# Reading a nanobody interface with a Runella DUF4248 protein

The target is a DUF4248 domain-containing protein from Runella, and the sequence here may be one domain of it. Its binding site spans an N-terminal strand, several helices and their adjoining loops.

Target sequence: MITDEKFVIKSYGKSELAALYGWHMKTLKRKMLYYGLEWPSDNVFTPKQVAQIVEKLGIPFSLFED

Starting nanobody (VHH): QVQLQESGGGLVQAGGSLRLSCAASGRDFLIPRMGWYRQAPGKERELVATITLYGNIKYADSVRGRFTIARDNAKNTVYLQMNSLNPEDTAVYYCNAKALNRLTLTIYSYWGQGTQVTVSS

Modelled complex:
Amino acid sequence: MITDEKFVIKSYGKSELAALYGWHMKTLKRKMLYYGLEWPSDNVFTPKQVAQIVEKLGIPFSLFED
Amino acid sequence: QVQLQESGGGLVQAGGSLRLSCAASGRDFLIPRMGWYRQAPGKERELVATITLYGNIKYADSVRGRFTIARDNAKNTVYLQMNSLNPEDTAVYYCNAKALNRLTLTIYSYWGQGTQVTVSS
């Protein structure tokens, strides 16, 4: 069944994105580095960086869970 | 565009097993999360299990220990092995995929048509 349900990726803060995964920021950093993703010096991720994170770590459970 | 095709449903005696499959087809999408949901008559659709591209898994409490989700990334196919089935597992089982389009920076949610699982006592 095809649906038009969608979510346009936006910027997230480091702590904010970690919370969406259910993690402390330290855990998000560790997992990102494991998959070869750069931990940026800025305190936020750009939408493109978020897409790269989602590609490697998967979509945070809470983004689509009601 | 992603198309999902479920298979493997049917009628089974209580205590029995079934294996569901869901094949994703399409181009230009990565699928970071696939999963199974179910809906029994008169009930809301509920999560059964999800699996990410790199193997992170979640199960509903009601199926933990009895159901196993697995994924073949080369075939974009997700499987649900259902053991120790009981009549309360009777439902239409739906495959779900959360697909990423890197060009539009957009995540899309796709659903299959569903496959009936009926567990008789």

Nothing here is measured at the bench: structures and outcomes alike come from a model. Numbering runs sequentially along each chain, without an antibody scheme.

In the starting design, the binder's third binding loop, CDR3, lies along the target's strand. Binder Leu105, Ile107 and Ser109 form backbone hydrogen bonds with target Ile9, Phe7 and Glu5, respectively. CDR1 and CDR2 meet the surface around target Glu55 and Phe61.

## L53K, N56E and T106I

What do two new charges in CDR2 and an isoleucine in CDR3 do? Predicted binding is far weaker. Binder Leu53 only grazes target Glu55, binder Asn56 has no steady partner, and binder Thr106 rests on target Lys6 and Val8. The variant cannot be placed reliably, and these modest contacts do not explain why.

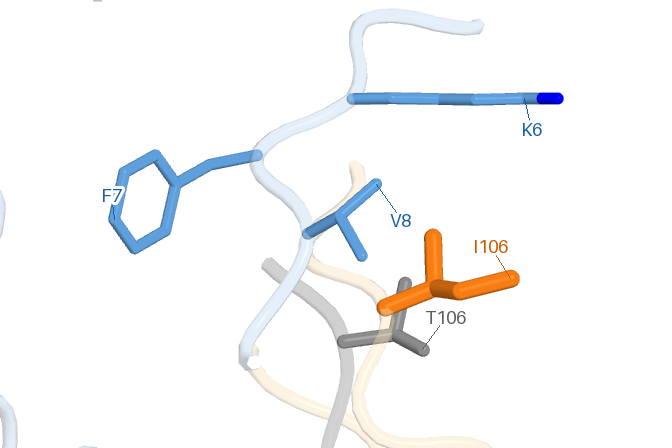
T106I beside target Lys6, Phe7 and Val8, with the old side chain gray, the new one orange and target residues blue. Here and below, any dashes link polar atoms that lie close in one sampled model; the description keeps to bonds found in a majority of the models.

## Y54D, K58I and K98V

Can a tyrosine become an acid while two lysines turn hydrophobic? The combination is predicted to be very harmful. Originally, binder Tyr54 lies against target Tyr35 and Lys56, while the lysines cover target Ile59, Phe61 and Phe64. Shorter side chains may lose that reach, though no dependable pose emerges to confirm it.

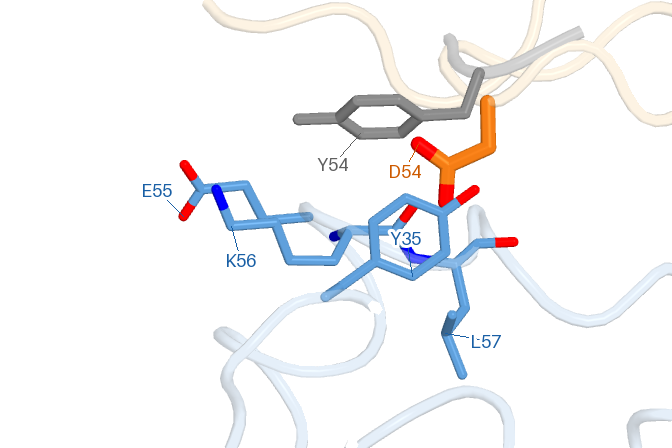
Y54D laid onto the earlier pose, near target Tyr35 and Lys56.

## N56S, K98R and I107E

What if two conservative swaps accompany a new acid in CDR3? Predicted affinity is much lower, and the binding mode is uncertain. Binder Ile107 normally nestles among target Ile9, Ile59 and Phe64. Burying a charge there would be costly, making I107E the likeliest culprit, although it is not tested alone.

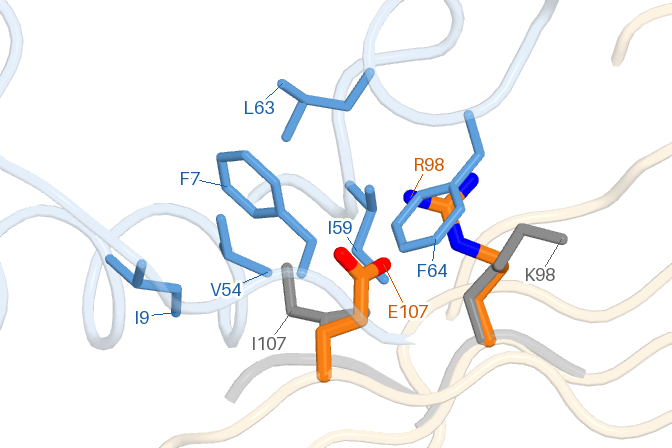
I107E and K98R laid onto the earlier pose, near target Ile9, Ile59 and Phe64.

## T50P, L105F and Y108F

How do a proline and two phenylalanines fare? This variant is far inferior by the score, with no settled pose. Before the swaps, binder Thr50 brushes target Phe61, binder Leu105 meets target Pro47 and Lys48, and binder Tyr108 meets target Lys6. Proline may distort CDR2, or the ring at 105 may fit poorly.

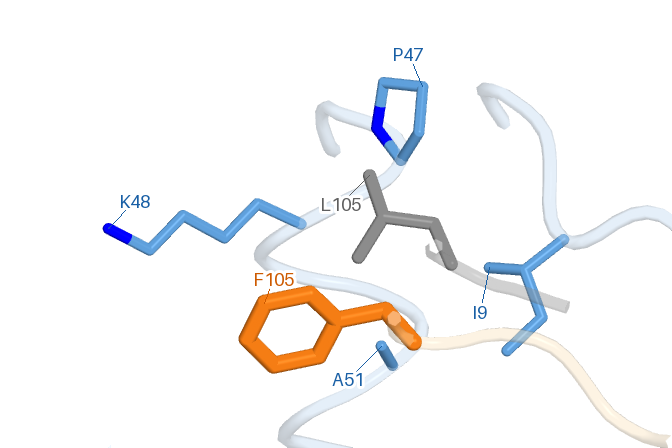
L105F beside target Ile9, Pro47, Lys48 and Ala51.

## L105Y, I107F and Y110V

What happens when CDR3 gains two rings and loses another? Predicted binding is much weaker, and no reliable complex results. Bulk at binder positions 105 and 107 could disturb their backbone pairing, while valine may not reach target Ile2 as binder Tyr110 does.

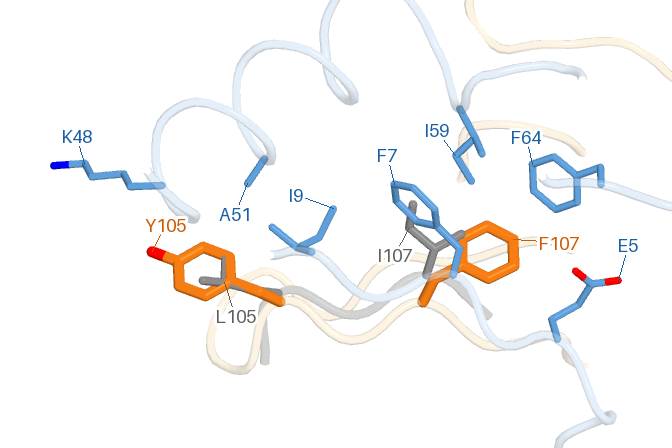
I107F and L105Y with target Phe7, Ile9, Lys48 and Phe64.

## L100A, L105F and S109D

Can CDR3 shrink one leucine, enlarge another and take on an aspartate? Predicted affinity is far lower, with the pose unresolved. Alanine would trim binder Leu100's contact with target Ala51 and Glu55. Binder Ser109 hydrogen-bonds to target Glu5, which could repel an aspartate.

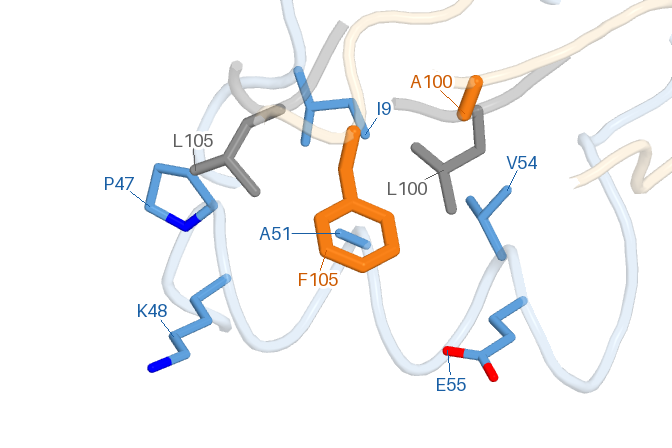
L105F and L100A laid onto the earlier pose, near target Pro47, Ala51 and Glu55.

## Y54F, K58F and L100F

What comes of three phenylalanines at once? They are predicted to be very harmful. The original residues touch target Tyr35, Lys56, Phe61, Ala51 and Glu55, a partly polar surface that may not suit so many nonpolar rings. Without a trustworthy pose, the cause stays open.

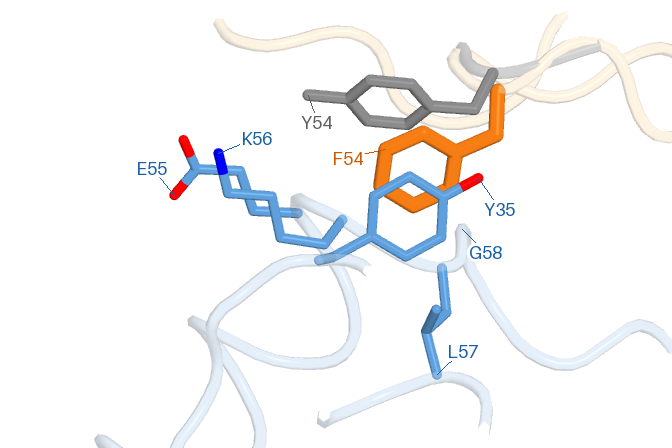
Y54F laid onto the earlier pose, near target Tyr35, Glu55 and Lys56.

## R33K, R102V and I107V

How does the binder respond to three smaller side chains? The variant is markedly inferior by the score and cannot be placed with confidence. Valine cannot keep binder Arg102's salt bridge to target Glu55, and at 107 it offers less hydrophobic surface. Binder Arg33's contact with target Phe61 may change too.

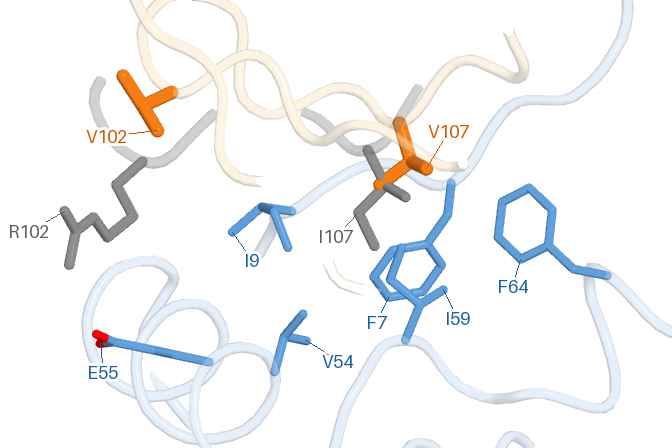
I107V and R102V with target Ile9, Glu55, Ile59 and Phe64.

## L30S, R33D and T106I

What about a serine and a charge reversal in CDR1, together with T106I? Predicted binding is stronger, and this becomes the best design so far.

Where binder Leu30 leans on target Glu55, Ser30 offers the acid a hydrogen bond. Binder Asp33 trades arginine's contact with target Phe61 for target Gly58 and Ile59, hydrogen-bonding to the latter's backbone. Binder Ile106 keeps threonine's partners. CDR2 also gains hydrogen bonds to target Tyr35 and Lys56, while some contacts elsewhere lapse. Better polar matching plausibly explains the gain, but no swap is isolated.

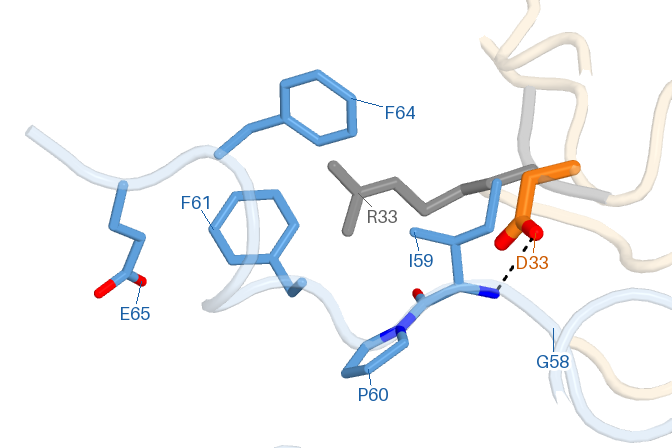
R33D beside target Gly58, Ile59 and Phe61.

## D33L, Y54F and I107L

With those swaps carried forward, what does a less polar set do? Predicted affinity is much lower. Binder Leu33 loses the bond to target Ile59's backbone, and binder Phe54 keeps its packing but loses the hydrogen bond to target Lys56. Binder Leu107 adds contact with target Phe7 and Val54, suggesting that extra packing does not repay the lost bonds.

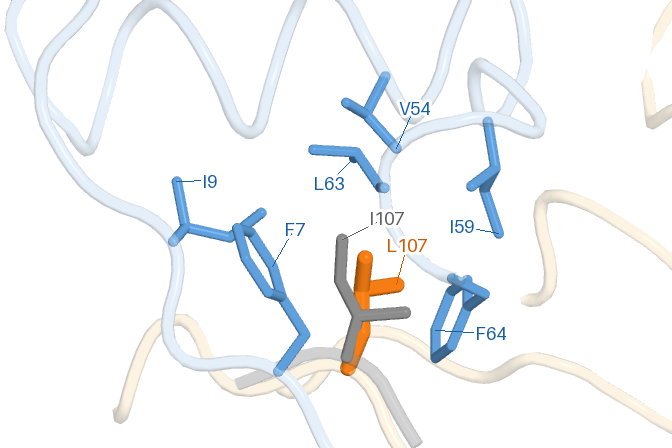
I107L among target Phe7, Ile9, Val54, Ile59 and Phe64.

## L53K, N56E and R102L

How do the two CDR2 charges fare alongside a leucine in CDR3? The set is predicted to be helpful, and all three join the best design so far.

Binder Glu56 keeps asparagine's hydrogen bond to target Tyr35 and, being longer and charged, reaches target Leu57 and forms a salt bridge with target Lys31. Binder Leu102 gives up the bridge to target Glu55 and settles on target Ala51, while binder Lys53 has no steady partner. Every swap from the first variant is now present, so their effect evidently depends on the surrounding sequence.

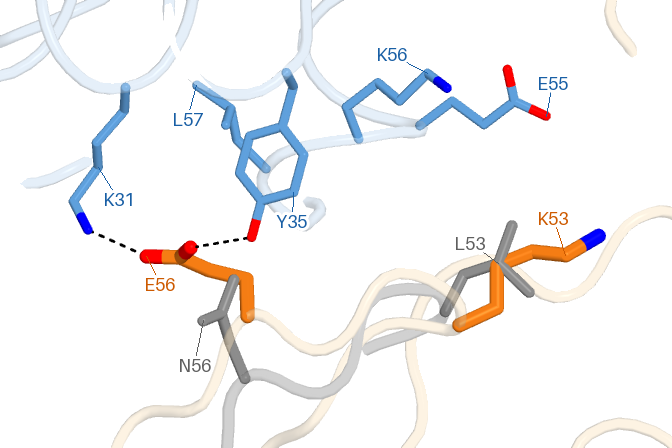
N56E and L53K with target Lys31, Tyr35, Glu55 and Leu57.

## Y54V, E56K and L105F

What follows from reversing that acid's charge, shrinking Tyr54 and enlarging Leu105 in the binder? Predicted binding is far weaker. Binder Lys56 loses the links to target Lys31 and Tyr35, and binder Val54 retains only target Tyr35. Binder Phe105 adds contact with target Ala51 but loses the backbone bond to target Ile9. Any of these losses could contribute.

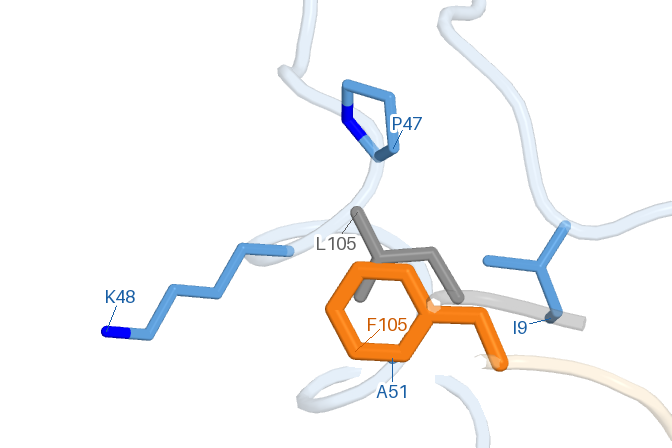
L105F near target Ile9, Pro47, Lys48 and Ala51.

## G55D, L102Y and S109L

Is there room for three larger residues? They are predicted to be very harmful, leaving no credible pose. Binder Gly55 has no steady contact but may help CDR2 turn. Tyrosine at 102 could crowd target Ala51, and leucine at 109 could upset the pairing with target Glu5.

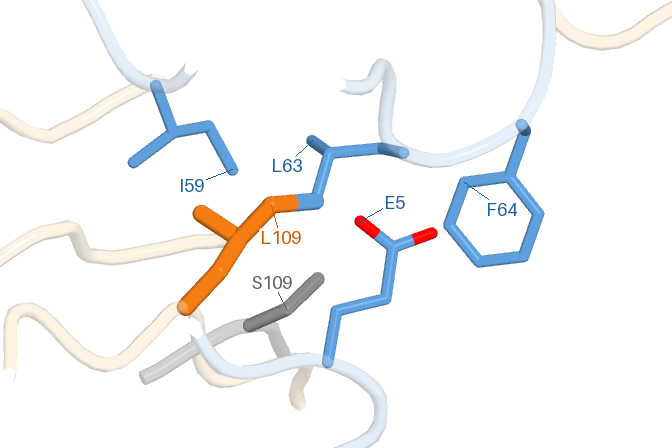
S109L beside target Glu5, Ile59, Leu63 and Phe64.

## L102E, I106V and I107M

What does CDR3 make of an acid and two hydrophobic swaps? The result is far inferior by the score. Where binder Leu102 touches target Ala51, glutamate sits near target Glu55, probably repelling it. Binder Val106 shifts from target Val8 to Lys6, and binder Met107 keeps its backbone bond but exchanges target Phe64 for Leu63.

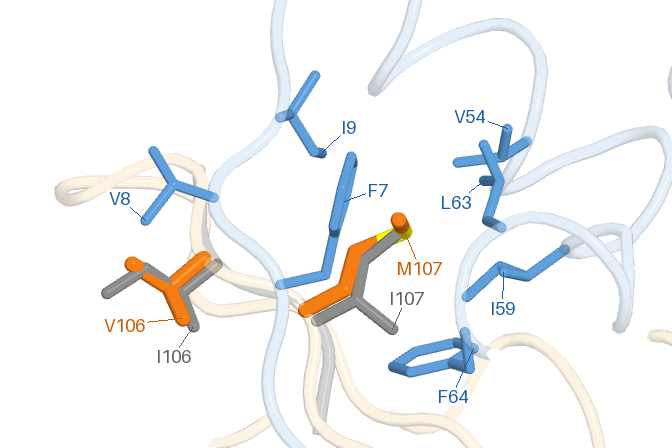
I107M and I106V with target Phe7, Val8, Leu63 and Phe64.

## P32I, Y54L and I106S

How does one swap in each binding loop play out? Predicted affinity is far lower, and the pose shifts. Binder Ile32 adds target Val54, but binder Leu54 cannot keep tyrosine's hydrogen bond to target Glu55, and binder Ser106 lets go of target Val8. The salt bridge to target Lys31 also disappears, so the damage may be spread across the interface.

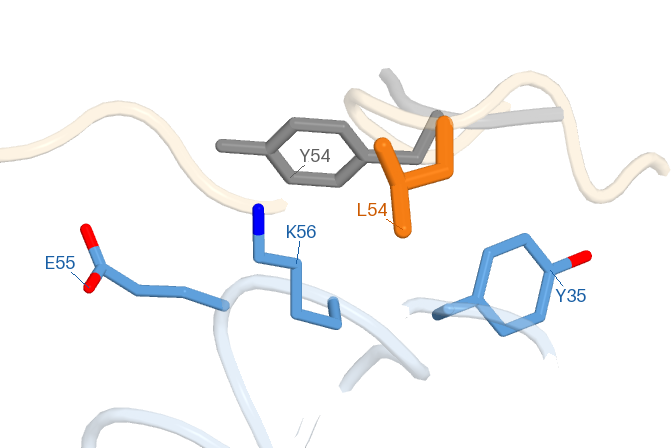
Y54L beside target Tyr35, Glu55 and Lys56.

## P32Y, I57T and L103E

What if a proline becomes tyrosine and two hydrophobic residues turn polar? Predicted binding is much stronger, and all three swaps are carried forward.

None of the new side chains steadily touches the target, and of the old ones only binder Pro32 does, at target Glu55. Elsewhere, binder Asp33, Leu47 and Thr50 gain contact with target Phe61, while binder Trp111 leaves it and the bridge to target Lys31 is lost. Replacing proline may let the loops resettle, but direct contacts do not explain the gain.

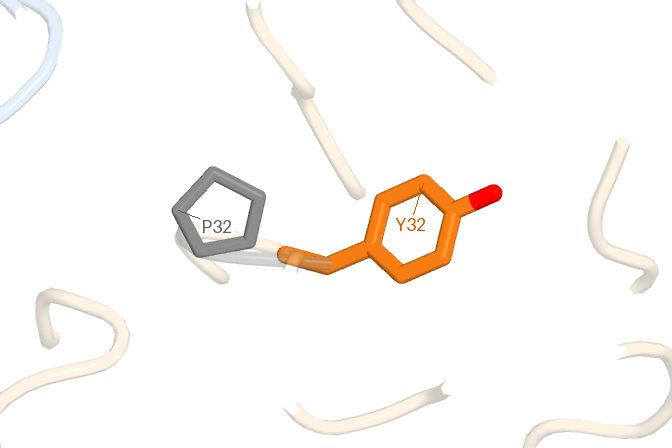
P32Y with the old binder laid onto the new pose and no target residue close enough to draw.

## K53Y, I106W and I107L

How are two aromatics and a leucine received? They are predicted to be very harmful, and the placement is unreliable. Binder Lys53 by now forms a salt bridge with target Glu55, which tyrosine cannot replace. Tryptophan beside target Lys6, or leucine's different branching near target Ile9, may also strain the strand pairing.

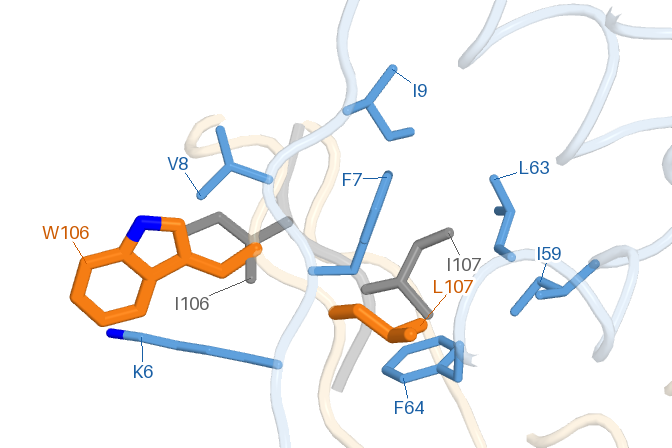
I107L and I106W laid onto the earlier pose, near target Lys6, Phe7, Ile9 and Phe64.

## D33G, L102Q and I106P

What do glycine, glutamine and proline bring? Predicted affinity is much lower, with no convincing pose. Glycine removes the side chain that bonds to target Ile59, and glutamine makes binder Leu102's contact with target Ala51 and Glu55 more polar. Proline, between two backbone-paired residues, may kink CDR3.

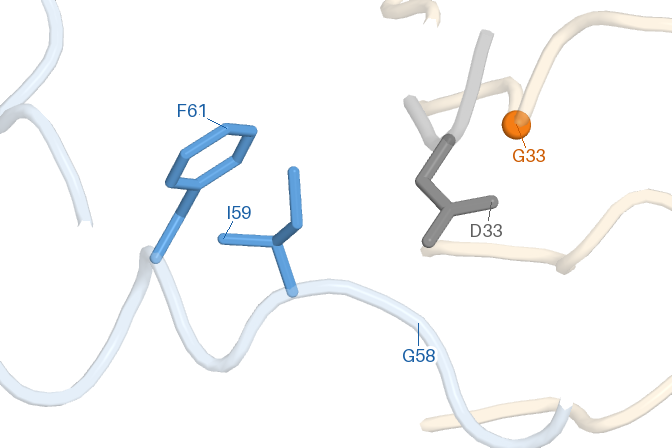
D33G beside target Gly58, Ile59 and Phe61.

## L100G, L105I and I107P

Can CDR3 take glycine, isoleucine and proline together? This variant is far inferior by the score, and its pose is undetermined. Proline lacks a backbone amide hydrogen, which likely compromises pairing with target Phe7. Glycine also removes binder Leu100's packing against target Ala51, Val54 and Glu55.

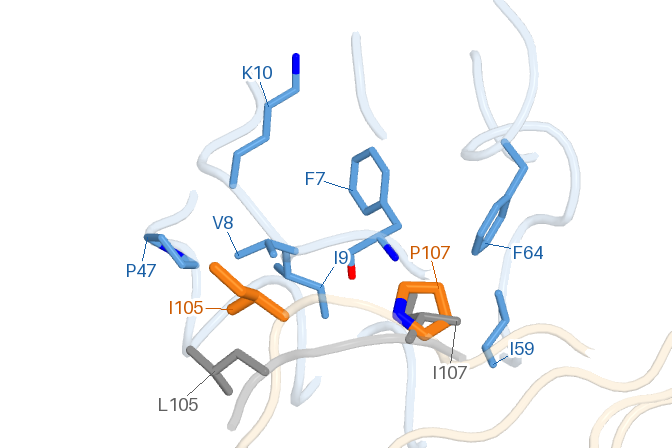
I107P and L105I laid onto the earlier pose, near target Phe7, Ile9 and Pro47.

## The resulting design

The best design overall carries L30S, P32Y, R33D, L53K, N56E, I57T, R102L, L103E and T106I. Its predicted binding is far stronger than the starting design's, and its interface is modelled with confidence.

Final sequence: QVQLQESGGGLVQAGGSLRLSCAASGRDFSIYDMGWYRQAPGKERELVATITKYGETKYADSVRGRFTIARDNAKNTVYLQMNSLNPEDTAVYYCNAKALNLETLIIYSYWGQGTQVTVSS

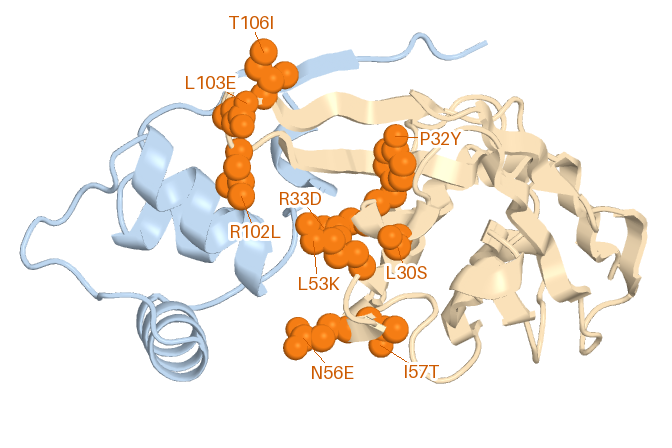
The whole final complex, with the target pale blue, the binder pale orange and side chains that differ from the start as orange spheres.

## What this target wants from a binder

The predictions favor a CDR3 that pairs with the target's strand through binder positions 105, 107 and 109. Leucine, isoleucine and serine, respectively, suit these places, with Ile107 set among target Ile9, Ile59 and Phe64. Every variant altering one of them is far inferior by the score, though swaps always come in groups, so individual preferences remain inferences.

Around that anchor, the predictions favor leucines at binder positions 100 and 102 against the helix bearing target Ala51, and packing around target Phe61 from binder Tyr37, Leu47, Thr50 and Lys98. Polar partners complete the fit: binder Asp33 for target Ile59's backbone, binder Lys53 and Tyr54 for target Glu55, and binder Glu56 for target Tyr35.

They disfavor proline or added aromatic bulk at binder positions 105 to 107, an acid at 102, 107 or 109, lysine at 56, and loss of the hydrogen-bonding groups at 33 and 54. They also reward attention to residues outside the contact surface, and to swaps retried in a different sequence background.